Shaping a minibinder against a HepT-like protein

A tyrosine sits on a helix of the target, beside a valine and an isoleucine. Nearby are a phenylalanine, an arginine and a loop carrying histidine, leucine and aspartate. This site belongs to a HepT-like domain-containing protein from Halarsenatibacter silvermanii, and the binder is a 72-residue helical miniprotein. None of the binders here has been made or tested; all structures and binding effects are predictions.

Target: MQEKIEILRAEIKEDLESIKEIKSEFDDFIDHIDWENPKDNEQVIIGYKLHNFYNACENIFKNIARFFENVAENNEWHKKLLKRMKMEIEGVRPAVISHELYLILDDFRAFRHVFRHLYDGKLDWQKQKIVVDKFDRAANMMIEELEEFCDKLKEMA

Starting binder: SEVEKLMAEVLIGMYPEVMEDLAENGGEVDDDIRERLRNILKLVDKFIRENPGSPDVEKMKELRDAIRKLLQ

Backbone model:
């Protein structure tokens, strides 16, 4: 059994625990506020948790890409990272995520950009709510599909 | 308050992330990093204004001053 693959699988599983923690903290926060009409600071806190969710997903994808790819990490590499994760790379690795999860995560990637560049510290709650409504499914699919990817990696070793 | 404490945690967390990207950018404050620093600064200023009695105010003032220096 190839030791490098087992290390990657262990790293992915550890990072998935971070996603579970983010989901738990998000759910706890939502339960304690009027999430249909959150106050400005509550919207920022929610947005930060969604931002952290995508960061955690992206970190997993970066580690997978670095394991299988021997190219320089330039702007093009970073911009296409998520899209590459839904693609099987023949002779190299299976697809990491489904097309459906890719579409959902792309909304979170777009939201992260908006969050980082808030105008006058204000979020558009109606746009943010679209991402909030997808979060439970996104987190659950991410965990399930990355565990399946780890199983596929084990079969390759 | 609990929201006040969580807002401080958000702001404290956002700054190191920008600093990591700044380091990866060779120390250059490009337009993306500049706008993100300005966003954090606006939120920090708001925190200080709205929560003058908070135990986190001194940390927020330190963060404010660090960001202002980078934006000069």
């Amino acid at each position: 059994m190839q030791e490098k693959i087992e290390i990657l699988r262990a790293e992915i599983k550890e990072d998935l625990e971070s996603i579970k923690e983010i989901k738990s903290e998000f759910d706890d926060f939502i339960d304690h506020i009027d999430w249909e009409n959150p106050k400005d600071n509550e919207q920022v806190i929610i947005g930060y948790k969604l931002h952290n969710f995508y960061n955690a997903c992206e970190n997993i994808f970066k580690n997978i890409a670095r394991f299988f790819e021997n190219v320089a990490e330039n702007n093009e590499w970073h911009k296409k990272l998520l899209k590459r994760m839904k693609m099987e790379i023949e002779g190299v690795r299976p697809a990491v995520i489904s097309h459906e999860l890719y579409l959902i995560l792309d909304d979170f990637r777009a939201f992260r950009h908006v969050f980082r560049h808030l105008y006058d510290g204000k979020l558009d709650w109606q746009k943010q709510k679209i991402v909030v409504d997808k979060f439970d499914r996104a987190a659950n699919m991410m965990i399930e599909e990355l565990e399946e990817f780890c199983d596929k990696l084990k079969e390759m070793a | 308050s609990e929201v006040e404490k969580l807002m401080a945690e958000v702001l404290i967390g956002m700054y190191p992330e920008v600093m990591e990207d700044l380091a990866e950018n060779g120390g250059e404050v490009d337009d993306d990093i500049r706008e993100r620093l300005r966003n954090i600064l606006k939120l920090v200023d708001k925190f200080i204004r709205e929560n003058p009695g908070s135990p986190d105010v001194e940390k927020m003032k330190e963060l404010r001053d660090a960001i202002r220096k980078l934006l000069q």

The binder's first helix lays L6, M7, V10 and M14 against the target's F29, V44, I45, Y48 and F115. Its second helix runs along the target's R116 and the loop from H117 to G121. Each candidate adds substitutions to the running best, initially this starting design. Because they come in groups, an outcome belongs to the whole group.

We begin with M14Y+E17D. Binder M14 rests on target Y48 and F115, while E17 hydrogen-bonds to target H51 and N55 and forms a salt bridge with R116. The model says the pair greatly weakens the interface. It cannot place the binder reliably, so there are no new contacts to read. Plausibly, a rigid tyrosine fits poorly between the aromatic rings, or the shorter aspartate cannot span glutamate's partners.

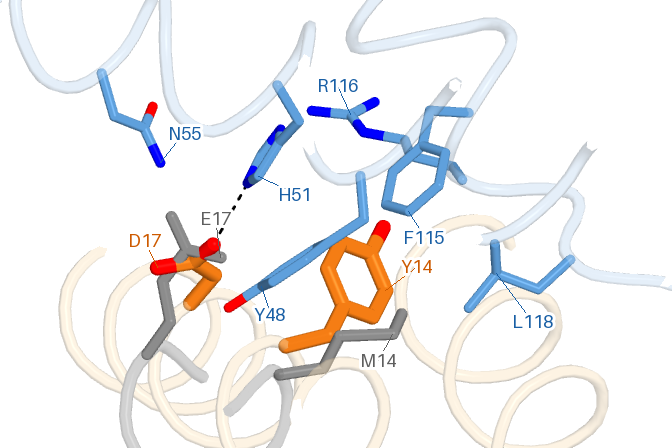
M14Y+E17D near target Y48, H51, N55, F115 and R116, with old side chains gray, new ones orange and target residues blue. The close-ups each come from a single predicted structure, whose polar contacts are dashed; the discussion ignores those that don't recur across predictions.

Next comes V18T+E35S+N39G. Binder V18 has no stable contact, E35 lies against target H117, and N39 touches target L118 and hydrogen-bonds to the backbone of F115. This combination likely favors complex formation, and it becomes the running best. T18 stays out of contact, S35 and G39 only graze the loop, and binder M14 and L43 now reach target L118. Smaller side chains may let the loop settle closer, repaying the lost hydrogen bond.

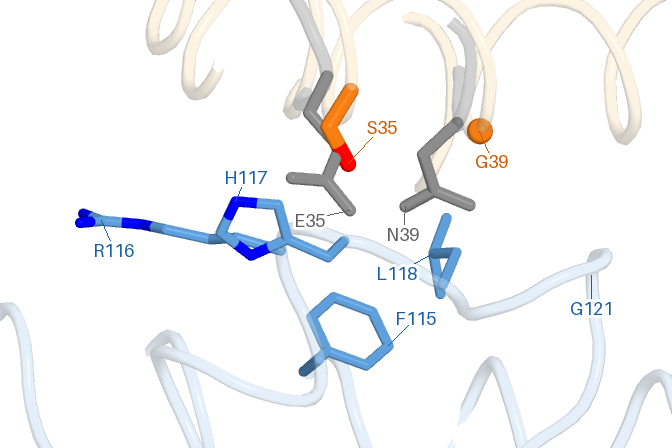
N39G and E35S beside target F115, H117 and L118.

In E9A+D32H+K42R, the replaced E9 brushes target Y48, D32 hydrogen-bonds to target H117, and K42 pairs with target D120. Built from the running best, this variant is predicted to be much the weaker binder. A9 touches nothing, and H32 moves onto target R116. R42 keeps the salt bridge and adds hydrogen bonds to the loop's backbone, but binder M14 and L43 lose target L118. The extra polar bonds may not compensate for the lost packing and the lost bond to H117.

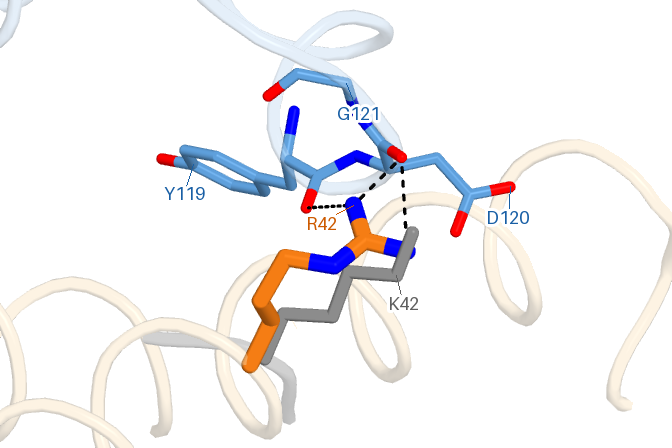
K42R beside target Y119, D120 and G121.

K42A+D45E+K69R removes the lysine that pairs with target D120 and changes two binder residues that have no lasting contact. Per the model, it probably boosts affinity, and it is carried forward. A42 still rests on D120, while binder E45 and R69 stay off the target. Binder S35 now sits against target H117 and L43 against G121, although M14 loses L118. The salt bridge is evidently dispensable here, perhaps because exposed charges are already well satisfied by water.

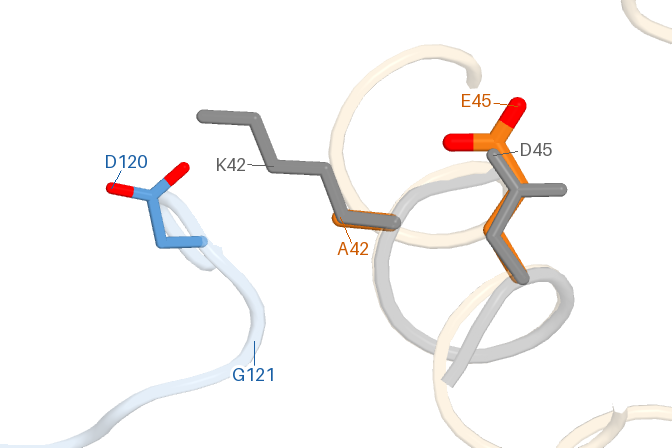
K42A and D45E near target D120 and G121.

Consider D32E+S35E+A42S. In the running best, D32 and S35 both hydrogen-bond to target H117, and A42 touches target D120. Incorporating these substitutions is expected to reduce affinity sharply. Both glutamates touch H117 without hydrogen-bonding to it, S42 stays on D120, and binder L43 loses target L118. Short side chains seem better placed to present their oxygens to this histidine.

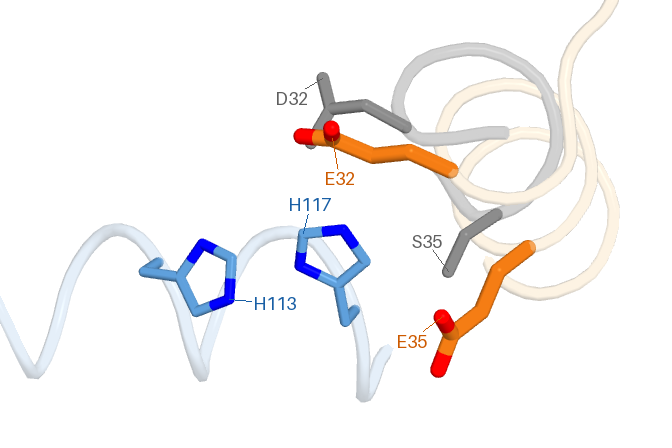
S35E and D32E near target H113 and H117.

M7A+E50N+K61I alters the binder's M7, which covers target N41, V44 and I45, along with E50, which skims N41, and K61, which has no contact. The binder bearing them is predicted to engage the target far less tightly than the running best does. A7 no longer reaches V44, and neither does binder L43. N50 grazes target D40, I61 touches nothing, and binder K46 trades target N41 for D40. Uncovering the hydrophobic V44 is a plausible cost.

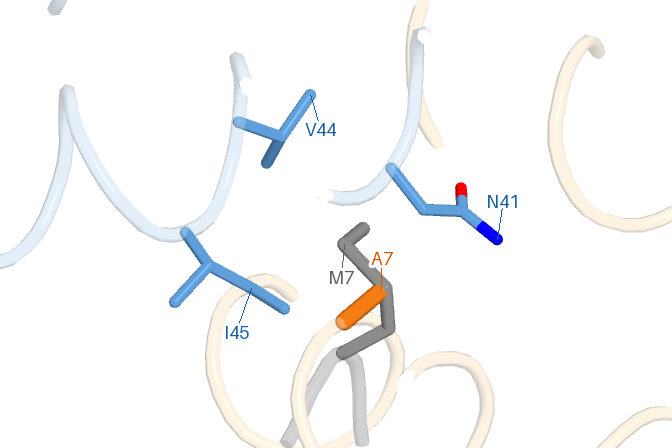
M7A against target N41, V44 and I45.

Now take V10I+S35Q+R36P. Binder V10 sits on target I45 and Y48, S35 bonds to target H117, and R36 lies against H117 and the like-charged R116. The model says the set greatly weakens the interface. The new residues keep the same neighbors, and binder D21 gains a salt bridge to R116, but Q35 makes no hydrogen bond and binder D32 loses H117 altogether. Proline, lacking a backbone NH, may distort the helix that holds them.

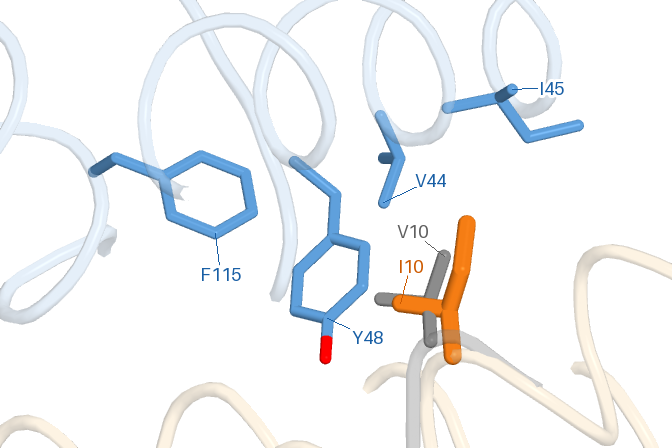
V10I among target V44, I45, Y48 and F115.

With A42E+L43F+K46E, the residues replaced are A42 on target D120, L43 on target V44, L118 and G121, and K46, which hydrogen-bonds to target N41. This combination likely disfavors complex formation by a wide margin. F43 keeps leucine's partners, but E42 puts a negative charge beside D120, E46 loses contact, and binder S35 leaves target H117. Repulsion is a reasonable suspect, since the target also carries D40 near binder position 46.

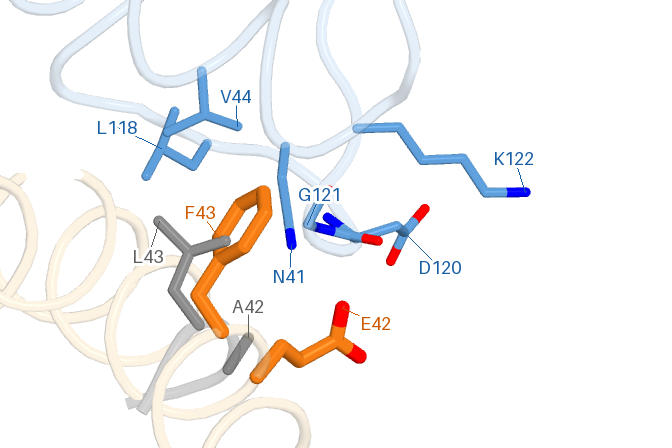
L43F and A42E near target V44, L118, D120 and G121.

S35T+R36E+K46Y changes the serine on target H117, the arginine beside target R116 and the lysine on target N41. Compared with the running best, this variant is modelled as a much weaker binder. E36 does form a salt bridge with R116, but the binder shifts: T35 moves onto R116, Y46 scarcely meets N41, and binder E17 and D32 lose their bonds to R116 and H117, respectively. The new charge pair may come at the expense of existing ones.

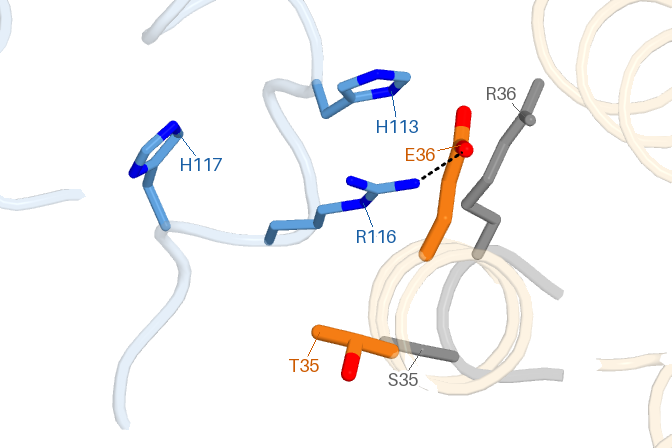
R36E and S35T near target H113, R116 and H117.

L6F+L43F+E50G replaces L6, on target F29 and I45, L43, on target V44 and the loop, and E50, at the fringe of target N41. Per the model, it probably lowers affinity a great deal. The binder sits differently, with F6 on V44 and I45, F43 on target Y119, and G50 out of contact. Binder M7 and V10 both leave I45. The rings may be too bulky together for the original fit.

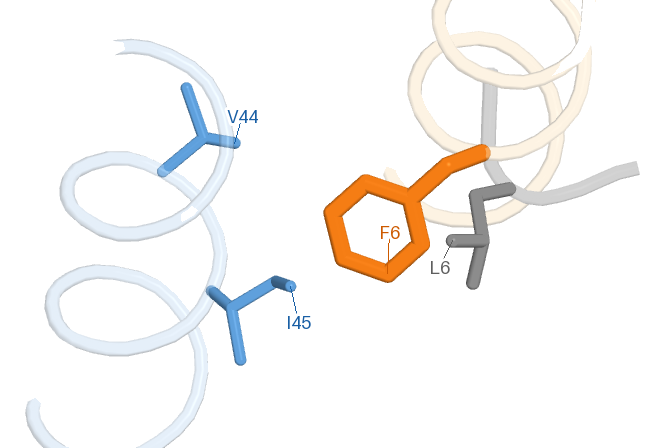
L6F near target V44 and I45, with the old binder laid onto the new pose.

In M7Q+E17R+D32Y, the old residues are the methionine on target N41, V44 and I45, the glutamate on target H51, N55 and R116, and the aspartate on target H117. Incorporating these changes is predicted to reduce affinity severely. No dependable binding arrangement emerges. Each is chemically suspect: glutamine is polar for that patch, arginine shares the charge of R116, and tyrosine is far larger than aspartate.

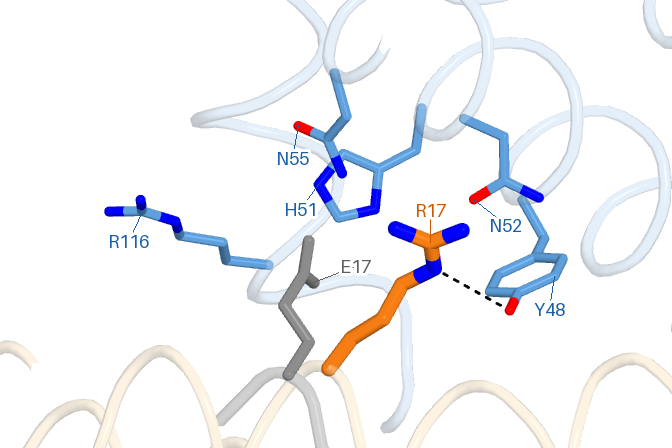
E17R near target H51, N55 and R116.

M7A+V10A+R36Q trims the binder's cover over target V44, I45 and Y48 and neutralizes the arginine lying on target R116 and H117. The resulting binder is expected to engage the target much less tightly than the running best does. A7 loses V44, A10 keeps only Y48, and Q36 retains arginine's neighbors. New salt bridges form, but binder E17 loses its own with R116, and S35 leaves H117. Thinner packing and the disturbed polar contacts could both contribute.

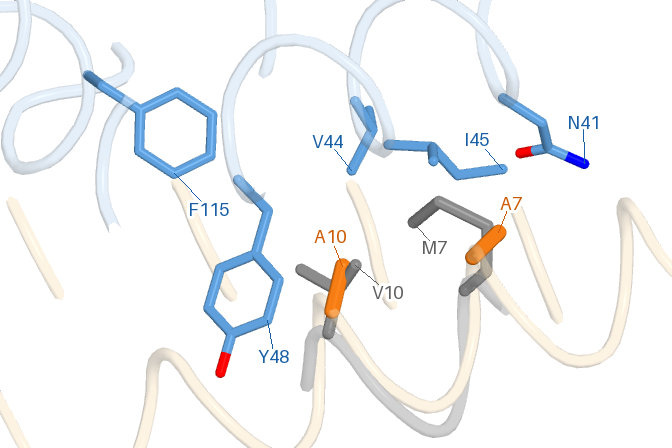
M7A and V10A near target V44, I45 and Y48.

V10A+P16A shortens the valine on target I45 and Y48 and replaces a binder proline that has no regular contact. The model says this strengthens the interface, and it becomes the running best. A10 touches only Y48, A16 stays off the target, and binder K46 exchanges its hydrogen bond with target N41 for a salt bridge with D40. The contacts do not clearly explain the gain, though alanine may steady the first helix better than valine or proline. The previous candidate's decline is therefore unlikely to stem from V10A alone.

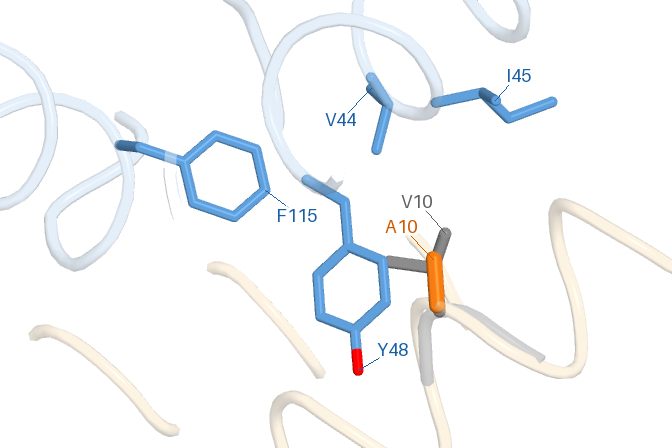
V10A among target V44, I45, Y48 and F115.

Turn to L6Y+R36Q+G39L. Binder L6 lies on target F29 and I45, R36 on target R116 and H117, and G39 lightly touches target L118 and G121. The set likely disfavors complex formation strongly. Y6 adds target K49 and L39 rests on L118, but Q36 hardly reaches R116, binder S35 loses its hydrogen bond, and L43 loses L118 and G121. Leucine at 39 may prop the helix away from the loop.

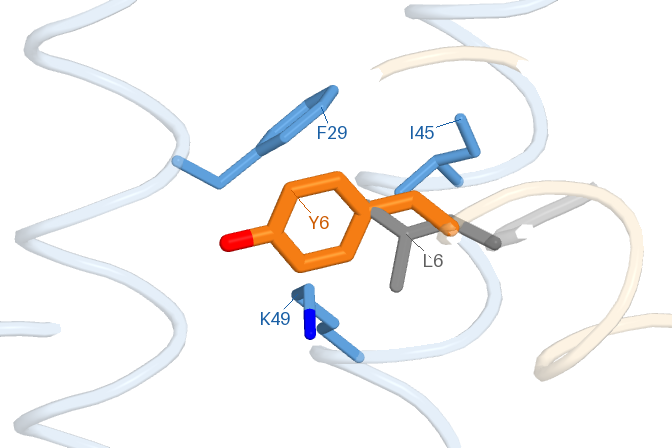
L6Y near target F29, I45 and K49.

A10L+E17D enlarges the alanine on target Y48 and shortens the glutamate on target H51, N55 and R116. Built from the running best, this variant is predicted to be far the weaker binder. L10 reaches target V44, I45 and Y48, while binder L43 loses V44 and L118. D17 holds only N55. Aspartate appears too short for the full polar network, and leucine may crowd its neighbors.

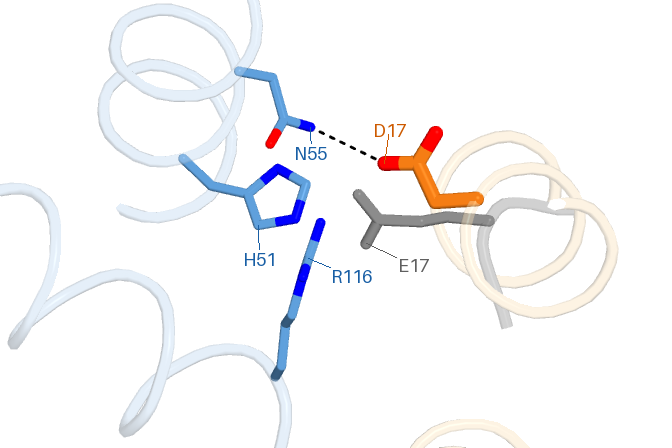
E17D near target H51, N55 and R116.

A10S+M14V+G39L changes the alanine on target Y48, the methionine on Y48 and F115, and the glycine by target L118. Per the model, it probably lowers affinity drastically. The binder's position is too uncertain to assign contacts. Serine and the short, branched valine may cover the aromatic rings poorly, and leucine may again crowd the loop.

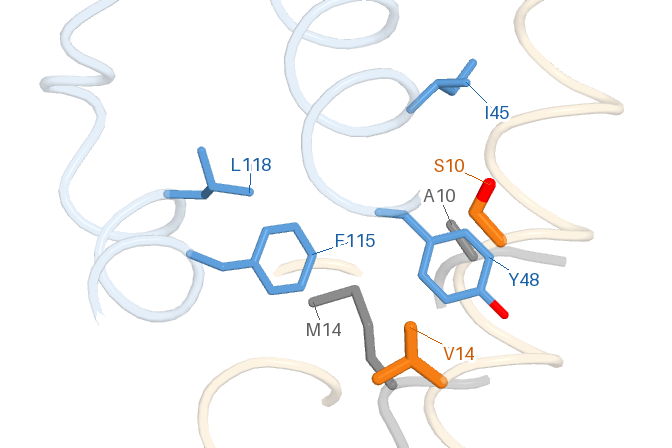
M14V and A10S near target I45, Y48, F115 and L118.

In V3A+A42K+K46Y, the replaced V3 grazes target N41 and I45, A42 touches target D120, and K46 pairs with target D40. Incorporating them is expected to reduce affinity, though less steeply than the other declines. A3 keeps its light contact, K42 restores the salt bridge to D120, and Y46 has no steady partner. The restored bridge may be worth less than the one surrendered.

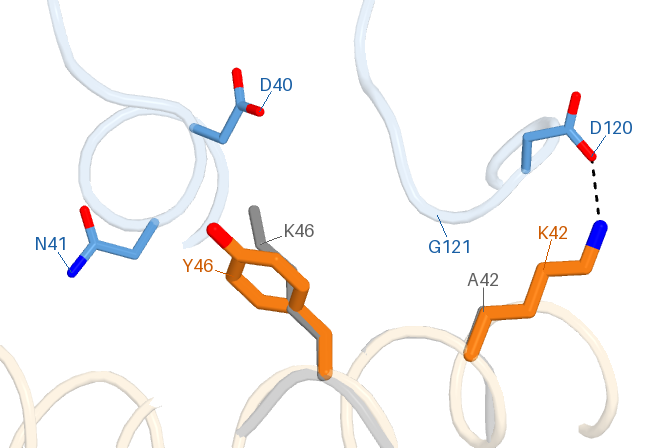
A42K and K46Y near target D40, N41 and D120.

The best design overall is the one reached with V10A+P16A, which also carries V18T+E35S+N39G and K42A+D45E+K69R. Its interface is modelled with confidence, and it is predicted to bind far better than the start.

Final binder: SEVEKLMAEALIGMYAETMEDLAENGGEVDDDIRSRLRGILALVEKFIRENPGSPDVEKMKELRDAIRRLLQ

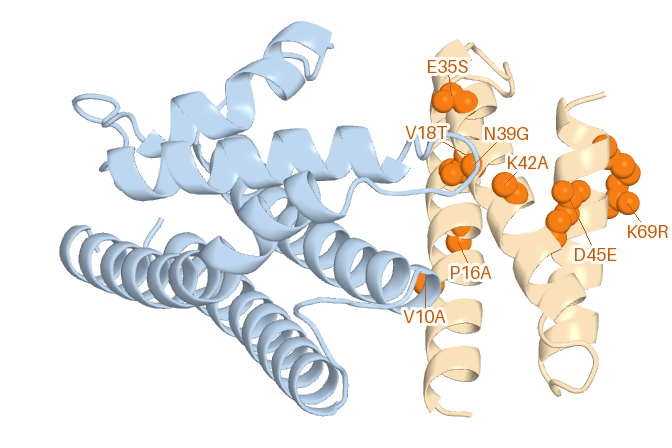
The final complex, with the target pale blue, the binder pale orange and side chains that differ from the start as orange spheres.

What does this target want? The predictions favor flexible, nonaromatic hydrophobic side chains on its nonpolar patch: binder L6 on target F29 and I45, M7 on V44 and I45, M14 on Y48 and F115, and L43 on V44 and L118. Alanine suffices at binder position 10. Around the patch, they favor glutamate at 17 for target H51, N55 and R116, short polar D32 and S35 for H117, and lysine at 46 for D40. Small residues at 39 and 42 suit the loop, and R36 is worth keeping despite its like-charged neighbor.

The predictions argue against aromatic rings at binder positions 6, 14 and 43, bulk at 10 and 39, shortening M7 or E17, proline within the contact helices, and acids facing target D40 or D120. These are inferences from grouped substitutions, but they share a lesson: an added contact is of little use if it unsettles the existing fit.